Student: The target is an SCP2 domain-containing protein from a viral metagenome.

Target sequence: MLGNELVLLHKVISVTSAEFVTIMSWTGEPGYRYRVNEIFYDTTWLGADGNAEVEMKIDGKTVDSIKNDPDTLPDLYLFLIIQGRLTINSLKLRFRSDGTNEALIEFYLSMIKEKI

Starting binder: QRRLSLKDRLIESVATTFENYYENKNNPLKIVLKFLIKMLKMYIRMVTRQLEKDDDDDDDEREELEDVLEAAKDLLEEITKELEEAEEEEEMNQ

Co-folded model of the target and the binder:
């Protein structure tokens, strides 16, 4: 299995928009499979009220769609250490605030690219 | 994997990243180290926040989070030292 390649993606962005902002839009190269080591996102809600929303799609399927609760769960996160047990071909992460409050999102993805 | 403790999964994930770096070297070592530092900082932040929630979970779950937090901080320190040494070595060779 020659030529396995690490693919490392990272993004930090501040969002105030009530419309979804695309944080990450990634599609794998044909002829390769991408085995996931880790998928992380972490948000910081900076408002006293209002709501943020995260939507993550993997291979076109929504795997996470969630709004925060400023009182009980203001900071949304996903923390998966998968150790190569999931193969993906595409990932899209979108995030929005409420149009008034600032929210931060950080995204991290580590994969191994292998020729099929 | 839910079959391993959080600490063991974190350590194995870092080890896997280094194994793939050595196997292929498509990314410079410094780039790999910088990404690991970012990942560890994210993980430390998130585990710390979870511990601060004071949610009355059982002591075993809290202990697991404390164990992985300690491991993550130790790894961050070691990898940060490795990055600094790599940068110093390049400066001396110029």
């Amino acid at each position: 299995m020659l030529g396995n390649e690490l693919v490392l993606l990272h993004k930090v962005i501040s969002v105030t928009s009530a419309e979804f902002v695309t944080i990450m839009s990634w599609t794998g190269e044909p002829g390769y499979r991408y085995r996931v080591n880790e998928i992380f996102y972490d948000t910081t809600w900076l408002g006293a009220d209002g709501n943020a929303e995260v939507e993550m799609k993997i291979d076109g399927k929504t795997v996470d769609s969630i709004k925060n609760d400023p009182d009980t769960l203001p900071d949304l996160y996903l923390f998966l250490i998968i150790q190569g047990r999931l193969t993906i071909n595409s990932l899209k992460l979108r995030f929005r605030s409420d149009g008034t409050n600032e929210a931060l999102i950080e995204f991290y993805l580590s994969m191994i690219k292998e020729k099929i | 994997q839910r079959r391993l403790s959080l600490k063991d999964r974190l350590i194995e994930s870092v080890a896997t990243t280094f194994e793939n770096y050595y196997e292929n070297k498509n990314n410079p070592l410094k780039i790999v180290l910088k990404f690991l530092i970012k990942m560890l900082k994210m993980y430390i932040r998130m585990v710390t926040r979870q511990l601060e929630k004071d949610d009355d979970d059982d002591d075993d779950e809290r202990e697991e989070l404390e164990d992985v937090l300690e491991a993550a901080k130790d790894l961050l320190e070691e990898i940060t030292k490795e990055l600094e040494e790599a940068e110093e070595e390049e400066e001396m060779n110029q």

Every structure and binding outcome here is a computed prediction, with nothing measured.

S13→R in the binder: good idea or bad idea for binding?

Tutor: Bad idea; predicted binding drops sharply. S13, in the binder's first helix, hydrogen bonds to target E38. Arginine might seem a natural partner for glutamate, but the variant has no reliable docked position, suggesting that the long side chain lacks room. The starting design remains our baseline.

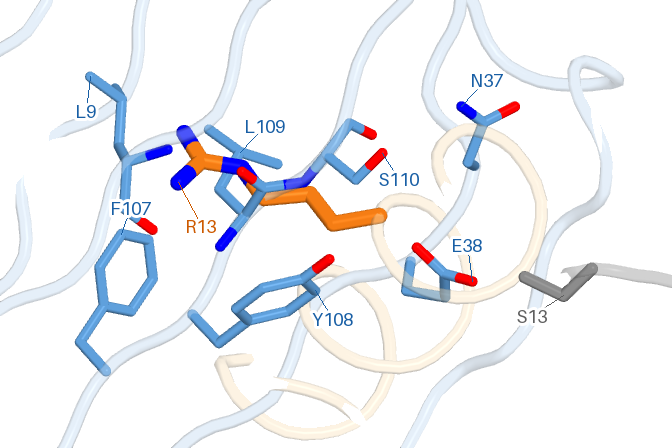
S13→R overlaid on the baseline pose near target N37, E38 and S110, with the old side chain gray, the new one orange and target residues blue. Each close-up shows one of several predicted models, with close polar atoms joined by dashes; the description keeps to bonds found in a majority of the models.

Student: With N24→E, does the binder become less sticky toward the target?

Tutor: Yes, it is predicted to be less sticky, so we keep N24. In helix 1, its amide hydrogen bonds to the backbone of target G3 and N4. Glutamate still touches both but loses those bonds, perhaps because it is longer and cannot donate one. Several helix 2 contacts also rearrange.

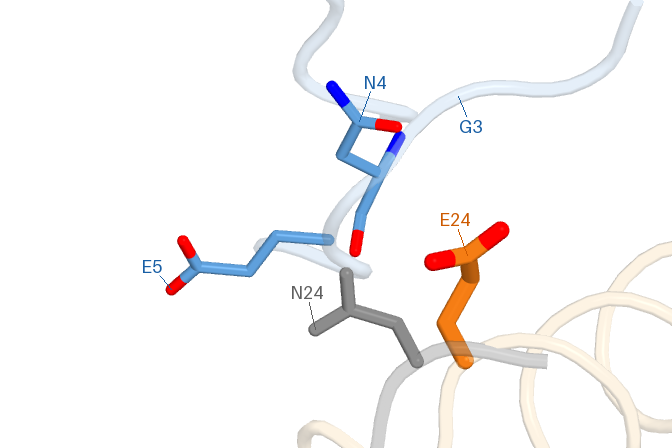
N24→E beside target G3, N4 and E5.

Student: Is the effect of R9→L + F35→Y on affinity positive, negative, or null?

Tutor: Negative, in the prediction. In helix 1, L9 packs against target I81, which arginine only grazes. In helix 2, however, F35 lies against target L8, L9, H10 and Y108, and tyrosine retains only L8 and Y108. Its hydroxyl may fit poorly, though the pair leaves the cause open. Neither mutation stays.

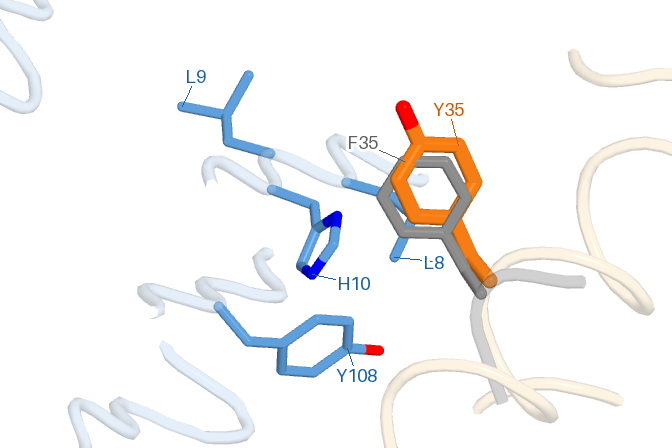
F35→Y among target L8, L9, H10 and Y108.

Student: Does S13→R + Y43→V reduce binding to the target?

Tutor: Yes, it greatly reduces predicted binding, and no dependable complex emerges. Y43, in helix 2, rests on target F40, F79 and I81, a hydrophobic patch that valine would cover less well. But S13→R is already very damaging alone, so we learn only that valine does not rescue it. The baseline stands.

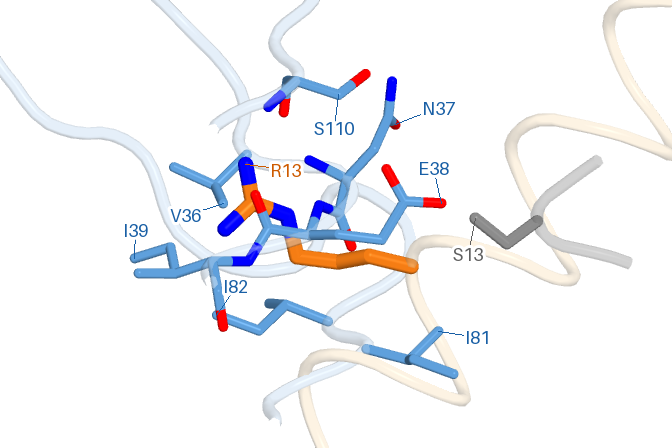
S13→R overlaid on the baseline pose near target N37, E38 and I81.

Student: R3→M: good idea or bad idea?

Tutor: Bad idea; computed binding falls, and R3 stays. This position is in the binder's opening loop, where neither arginine nor methionine makes lasting contact with the target. The contacts don't explain the loss.

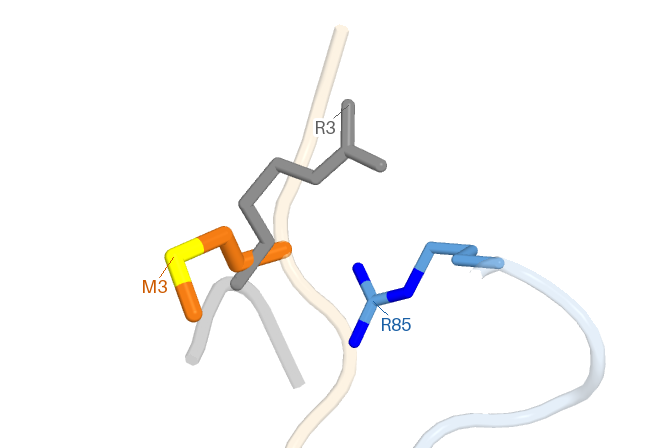
R3→M shown with target R85.

Student: Does L4→M + M46→V make the binder less sticky?

Tutor: No, it is predicted to become stickier, and this is the new baseline. In the opening loop, L4 only brushes target Q83, and methionine makes no stable contact. In helix 2, M46 packs against target Y77 and F79, whereas valine meets F40 and D42. A compact hydrophobic side chain may sit more snugly against these strands, but the two mutations share the credit.

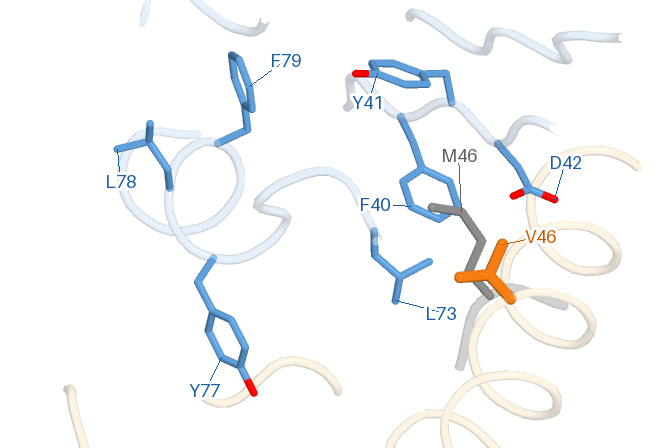
M46→V near target F40, D42, Y77 and F79.

Student: Is R9→K + N20→V positive, negative, or null for affinity?

Tutor: Positive, as modelled, and both mutations join the baseline. N20, in helix 1, touches target L6 and I112. Valine keeps these and adds N4 and E5, and its nonpolar surface plausibly suits leucine and isoleucine better than an amide does. Meanwhile, K9 gives up the hydrogen bond that R9 makes to the target L80 backbone in the preceding baseline, and binder N26 loses one to the target L6 backbone. Valine is the likelier source of the gain, though it is not tested alone.

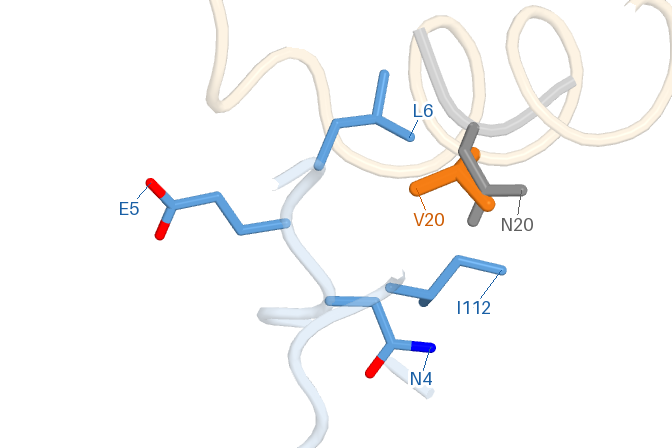
N20→V beside target N4, E5, L6 and I112.

Student: Does M42→L + Y43→F reduce binding?

Tutor: Yes, predicted binding falls steeply, with no trustworthy placement of the binder, so both are dropped. M42, in helix 2, reaches across target F40, Y41, D42, E106 and Y108, and branched leucine may not follow the same path. Y43 now hydrogen bonds to target E38 through the hydroxyl that phenylalanine lacks. Either change could matter.

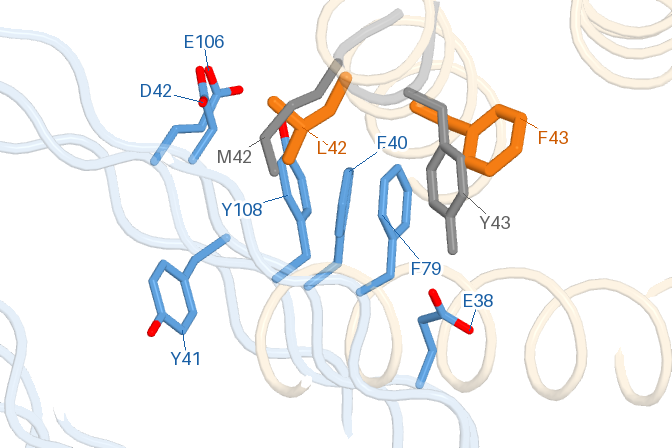
M42→L + Y43→F overlaid on the baseline pose near target E38, F40, F79 and Y108.

Student: Is V20→A + V32→T a good idea or a bad one?

Tutor: A bad one; modelled binding drops a long way, and both valines stay. Alanine keeps target L6 but loses N4, E5 and I112. V32, in helix 2, also packs against L6, while the more polar threonine only skims L6 and L8. Together they probably weaken the hydrophobic cover around target L6 from both helices.

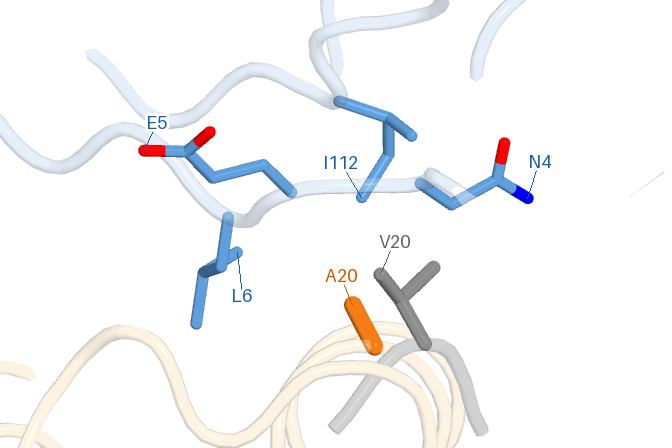
V20→A beside target N4, E5, L6 and I112.

Student: With M42→H, is the binder less sticky?

Tutor: Yes, far less sticky in the prediction, so M42 remains. Histidine holds none of methionine's contacts around target F40 and Y108, and the binder shifts position. Binder T17 loses target L6, and binder N24 loses target N4. Since this mutation comes alone, it suggests that M42 anchors the whole arrangement in a way a rigid polar ring cannot.

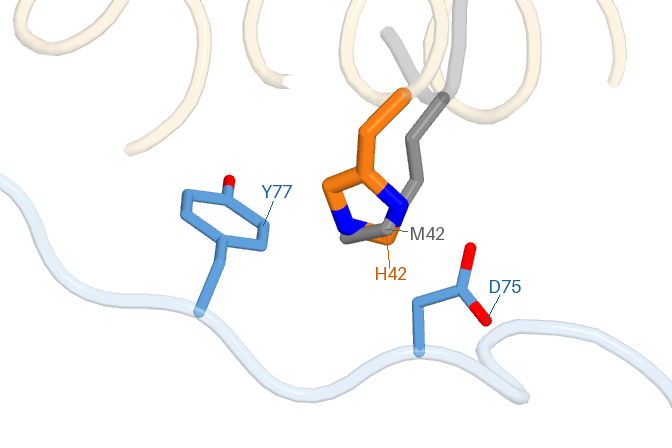
M42→H with the old binder overlaid on the new pose, shown with target D75 and Y77.

Student: What is the effect of S13→Y + N26→H: positive, negative, or null?

Tutor: Strongly negative for predicted affinity, and we keep neither. In this baseline, S13 hydrogen bonds to target N37 and E38, while N26, in the loop between the helices, touches target E5. The variant cannot be placed with confidence. Tyrosine may crowd position 13, as arginine seems to, but histidine could contribute too.

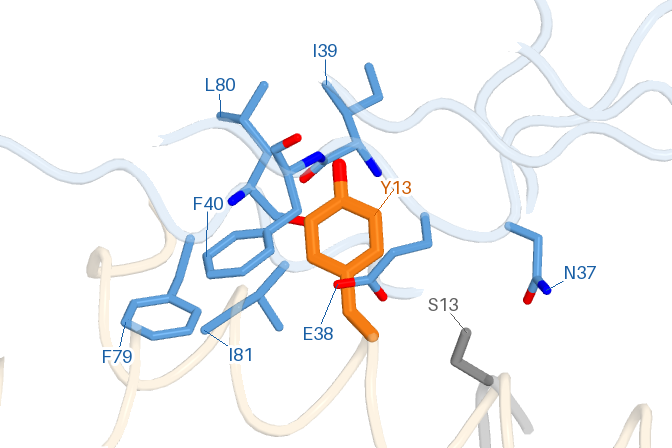
S13→Y overlaid on the baseline pose near target N37, E38, F40 and I81.

Student: Does N24→H + V46→Y reduce binding?

Tutor: Yes, by a large margin in the prediction, which finds no convincing complex. Histidine replaces the amide that bonds to the backbone of target G3 and N4. V46 by now nestles against target F40, D42, Y77 and F79, where tyrosine may be too bulky. The two effects cannot be separated, and the baseline is unchanged.

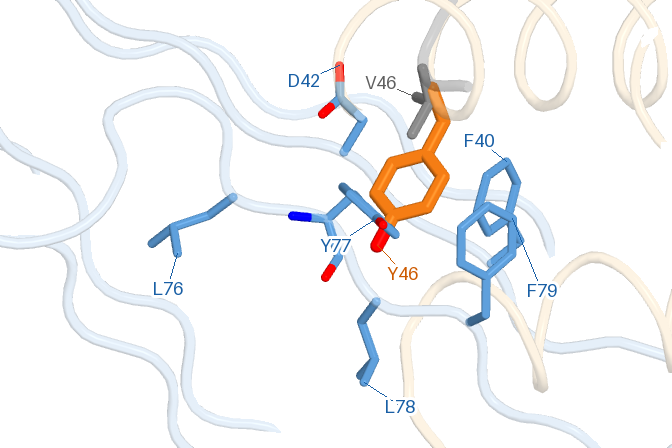
V46→Y overlaid on the baseline pose near target F40, D42, Y77 and F79.

Student: F35→M: good idea or bad idea?

Tutor: Good idea; predicted affinity rises, and M35 enters the baseline. Just before this step, F35 touches target L8, Y108 and S110. Methionine keeps L8 and Y108 and trades S110 for L9 and H10, so its flexible chain may follow the strand surface better than a ring. Elsewhere, binder L10 gains target I81, while binder K38 loses target Y108 and binder M42 loses target D42.

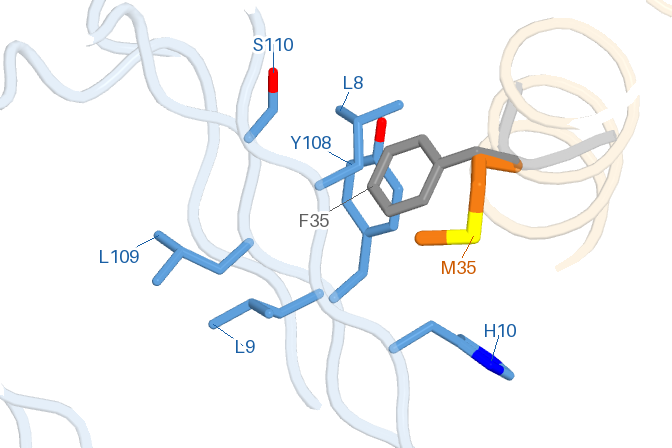
F35→M among target L8, L9, H10, Y108 and S110.

Student: Does L10→V + M42→L leave the binder less sticky?

Tutor: Yes, much less by prediction, with no reliable binding position, so neither is kept. L10, in helix 1, rests on target I81, which the shorter valine may not reach. M42 spans target F40, Y41, F79, E106 and Y108. Both variants with leucine at 42 fare very poorly, which casts suspicion on it, although each carries a second mutation.

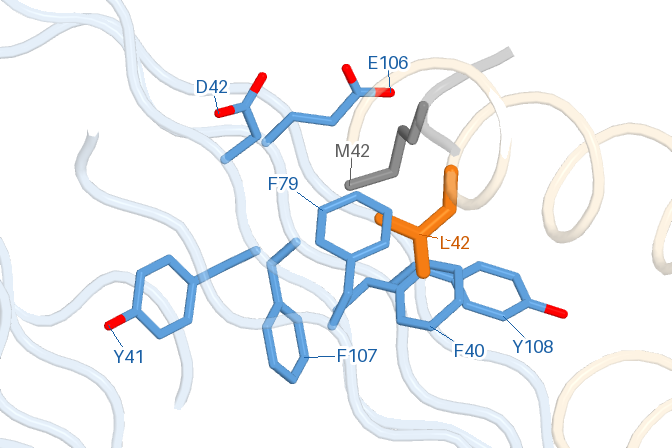
M42→L overlaid on the baseline pose near target F40, Y41, F79, E106 and Y108.

Student: Is M35→I positive, negative, or null?

Tutor: Negative; computed affinity drops heavily, and M35 stays. Methionine lies along target L8, L9, H10 and Y108, whereas the isoleucine variant gives no dependable complex. Hydrophobicity alone is apparently not enough. Isoleucine branches right beside the backbone and lacks the reach of both methionine and phenylalanine, which may explain the difference.

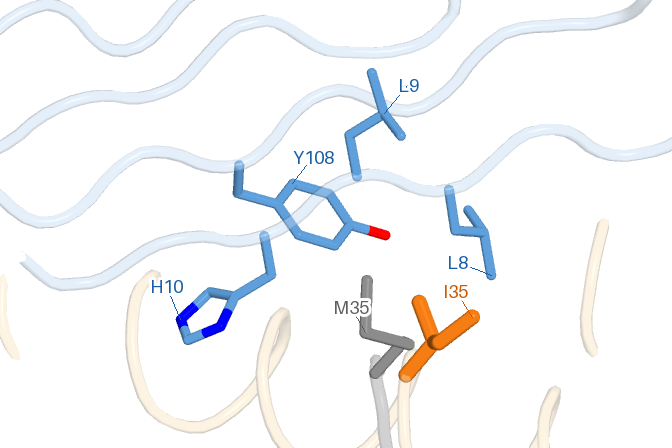
M35→I overlaid on the baseline pose near target L8, L9, H10 and Y108.

Student: Does L10→W + M35→Q reduce binding?

Tutor: Yes, predicted binding is much weaker and the docking is uncertain, so the baseline holds. Tryptophan puts a large ring where leucine meets target I81. Glutamine has roughly methionine's length but brings a polar amide to the patch around target L8 and Y108. Crowding, polarity or both could be responsible.

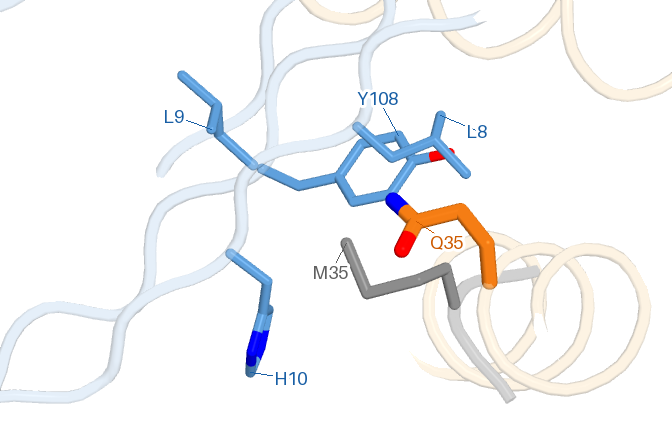
M35→Q overlaid on the baseline pose near target L8, L9, H10 and Y108.

Student: T17→I + V20→F: good or bad for binding?

Tutor: Bad; predicted binding drops sharply, and neither is carried forward. In helix 1, T17 touches target L6, and V20 sits against target E5, L6 and I112. The variant has no credible docked arrangement to inspect, but enlarging both side chains may overfill the space around L6.

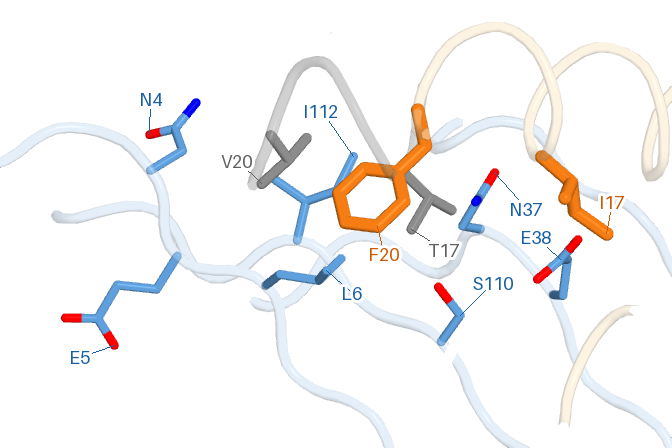
T17→I + V20→F overlaid on the baseline pose near target E5, L6 and I112.

Student: With L10→F + N26→M, does the binder become less sticky?

Tutor: Yes, it is predicted to be far less sticky, with its position unresolved, so both are set aside. N26 here touches target E5 and hydrogen bonds to the target L6 backbone, a role methionine's side chain cannot fill. Phenylalanine may also fit less well than leucine against target I81. The pair does not tell us which matters more.

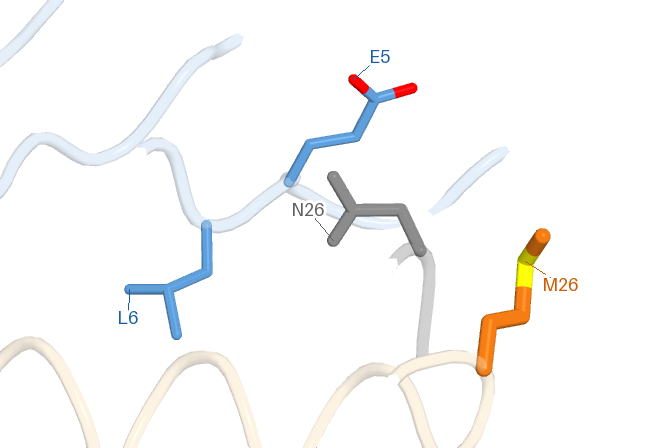
N26→M overlaid on the baseline pose beside target E5 and L6.

Student: Which design comes out best overall?

Tutor: The baseline carrying L4→M + R9→K + N20→V + F35→M + M46→V. It has a confidently modelled interface and far better predicted binding than the start.

Final binder: QRRMSLKDKLIESVATTFEVYYENKNNPLKIVLKMLIKMLKMYIRVVTRQLEKDDDDDDDEREELEDVLEAAKDLLEEITKELEEAEEEEEMNQ

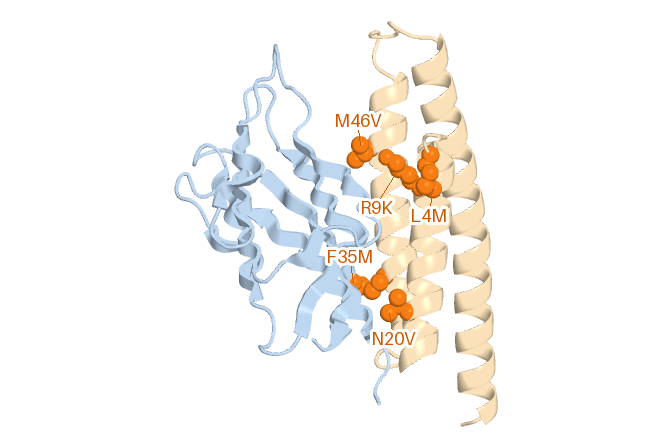
The whole final complex, with the target pale blue, the binder pale orange and side chains that differ from the start as orange spheres.

Student: So what does this target want from a binder?

Tutor: The predictions favor two helices laying well-fitted hydrophobic side chains across its strands. The clearest cases are flexible methionines at binder 35, against target L8 and Y108, and at binder 42, against target F40 and Y108. With evidence only from paired mutations, they also favor compact valines at 20 and 32 around target L6 and at 46 near target Y77 and F79, leucine at 10 on target I81, and tyrosine at 43 on target F40 and F79.

Small polar residues complete the fit: binder S13 bonds to target E38, and binder N24, N26 and N27 bond to the target backbone at G3 and L6. Binder R45, R49 and K53 form salt bridges with the target's acidic D42, E106 and D75, though no step tests them.

The predictions argue against arginine at 13, glutamate at 24, isoleucine at 35, histidine at 42 and, for unexplained reasons, methionine at 3. More tentatively, they favor keeping large rings out of positions 10, 13, 20 and 46, and leaving the hydrophobic cover around target L6 intact.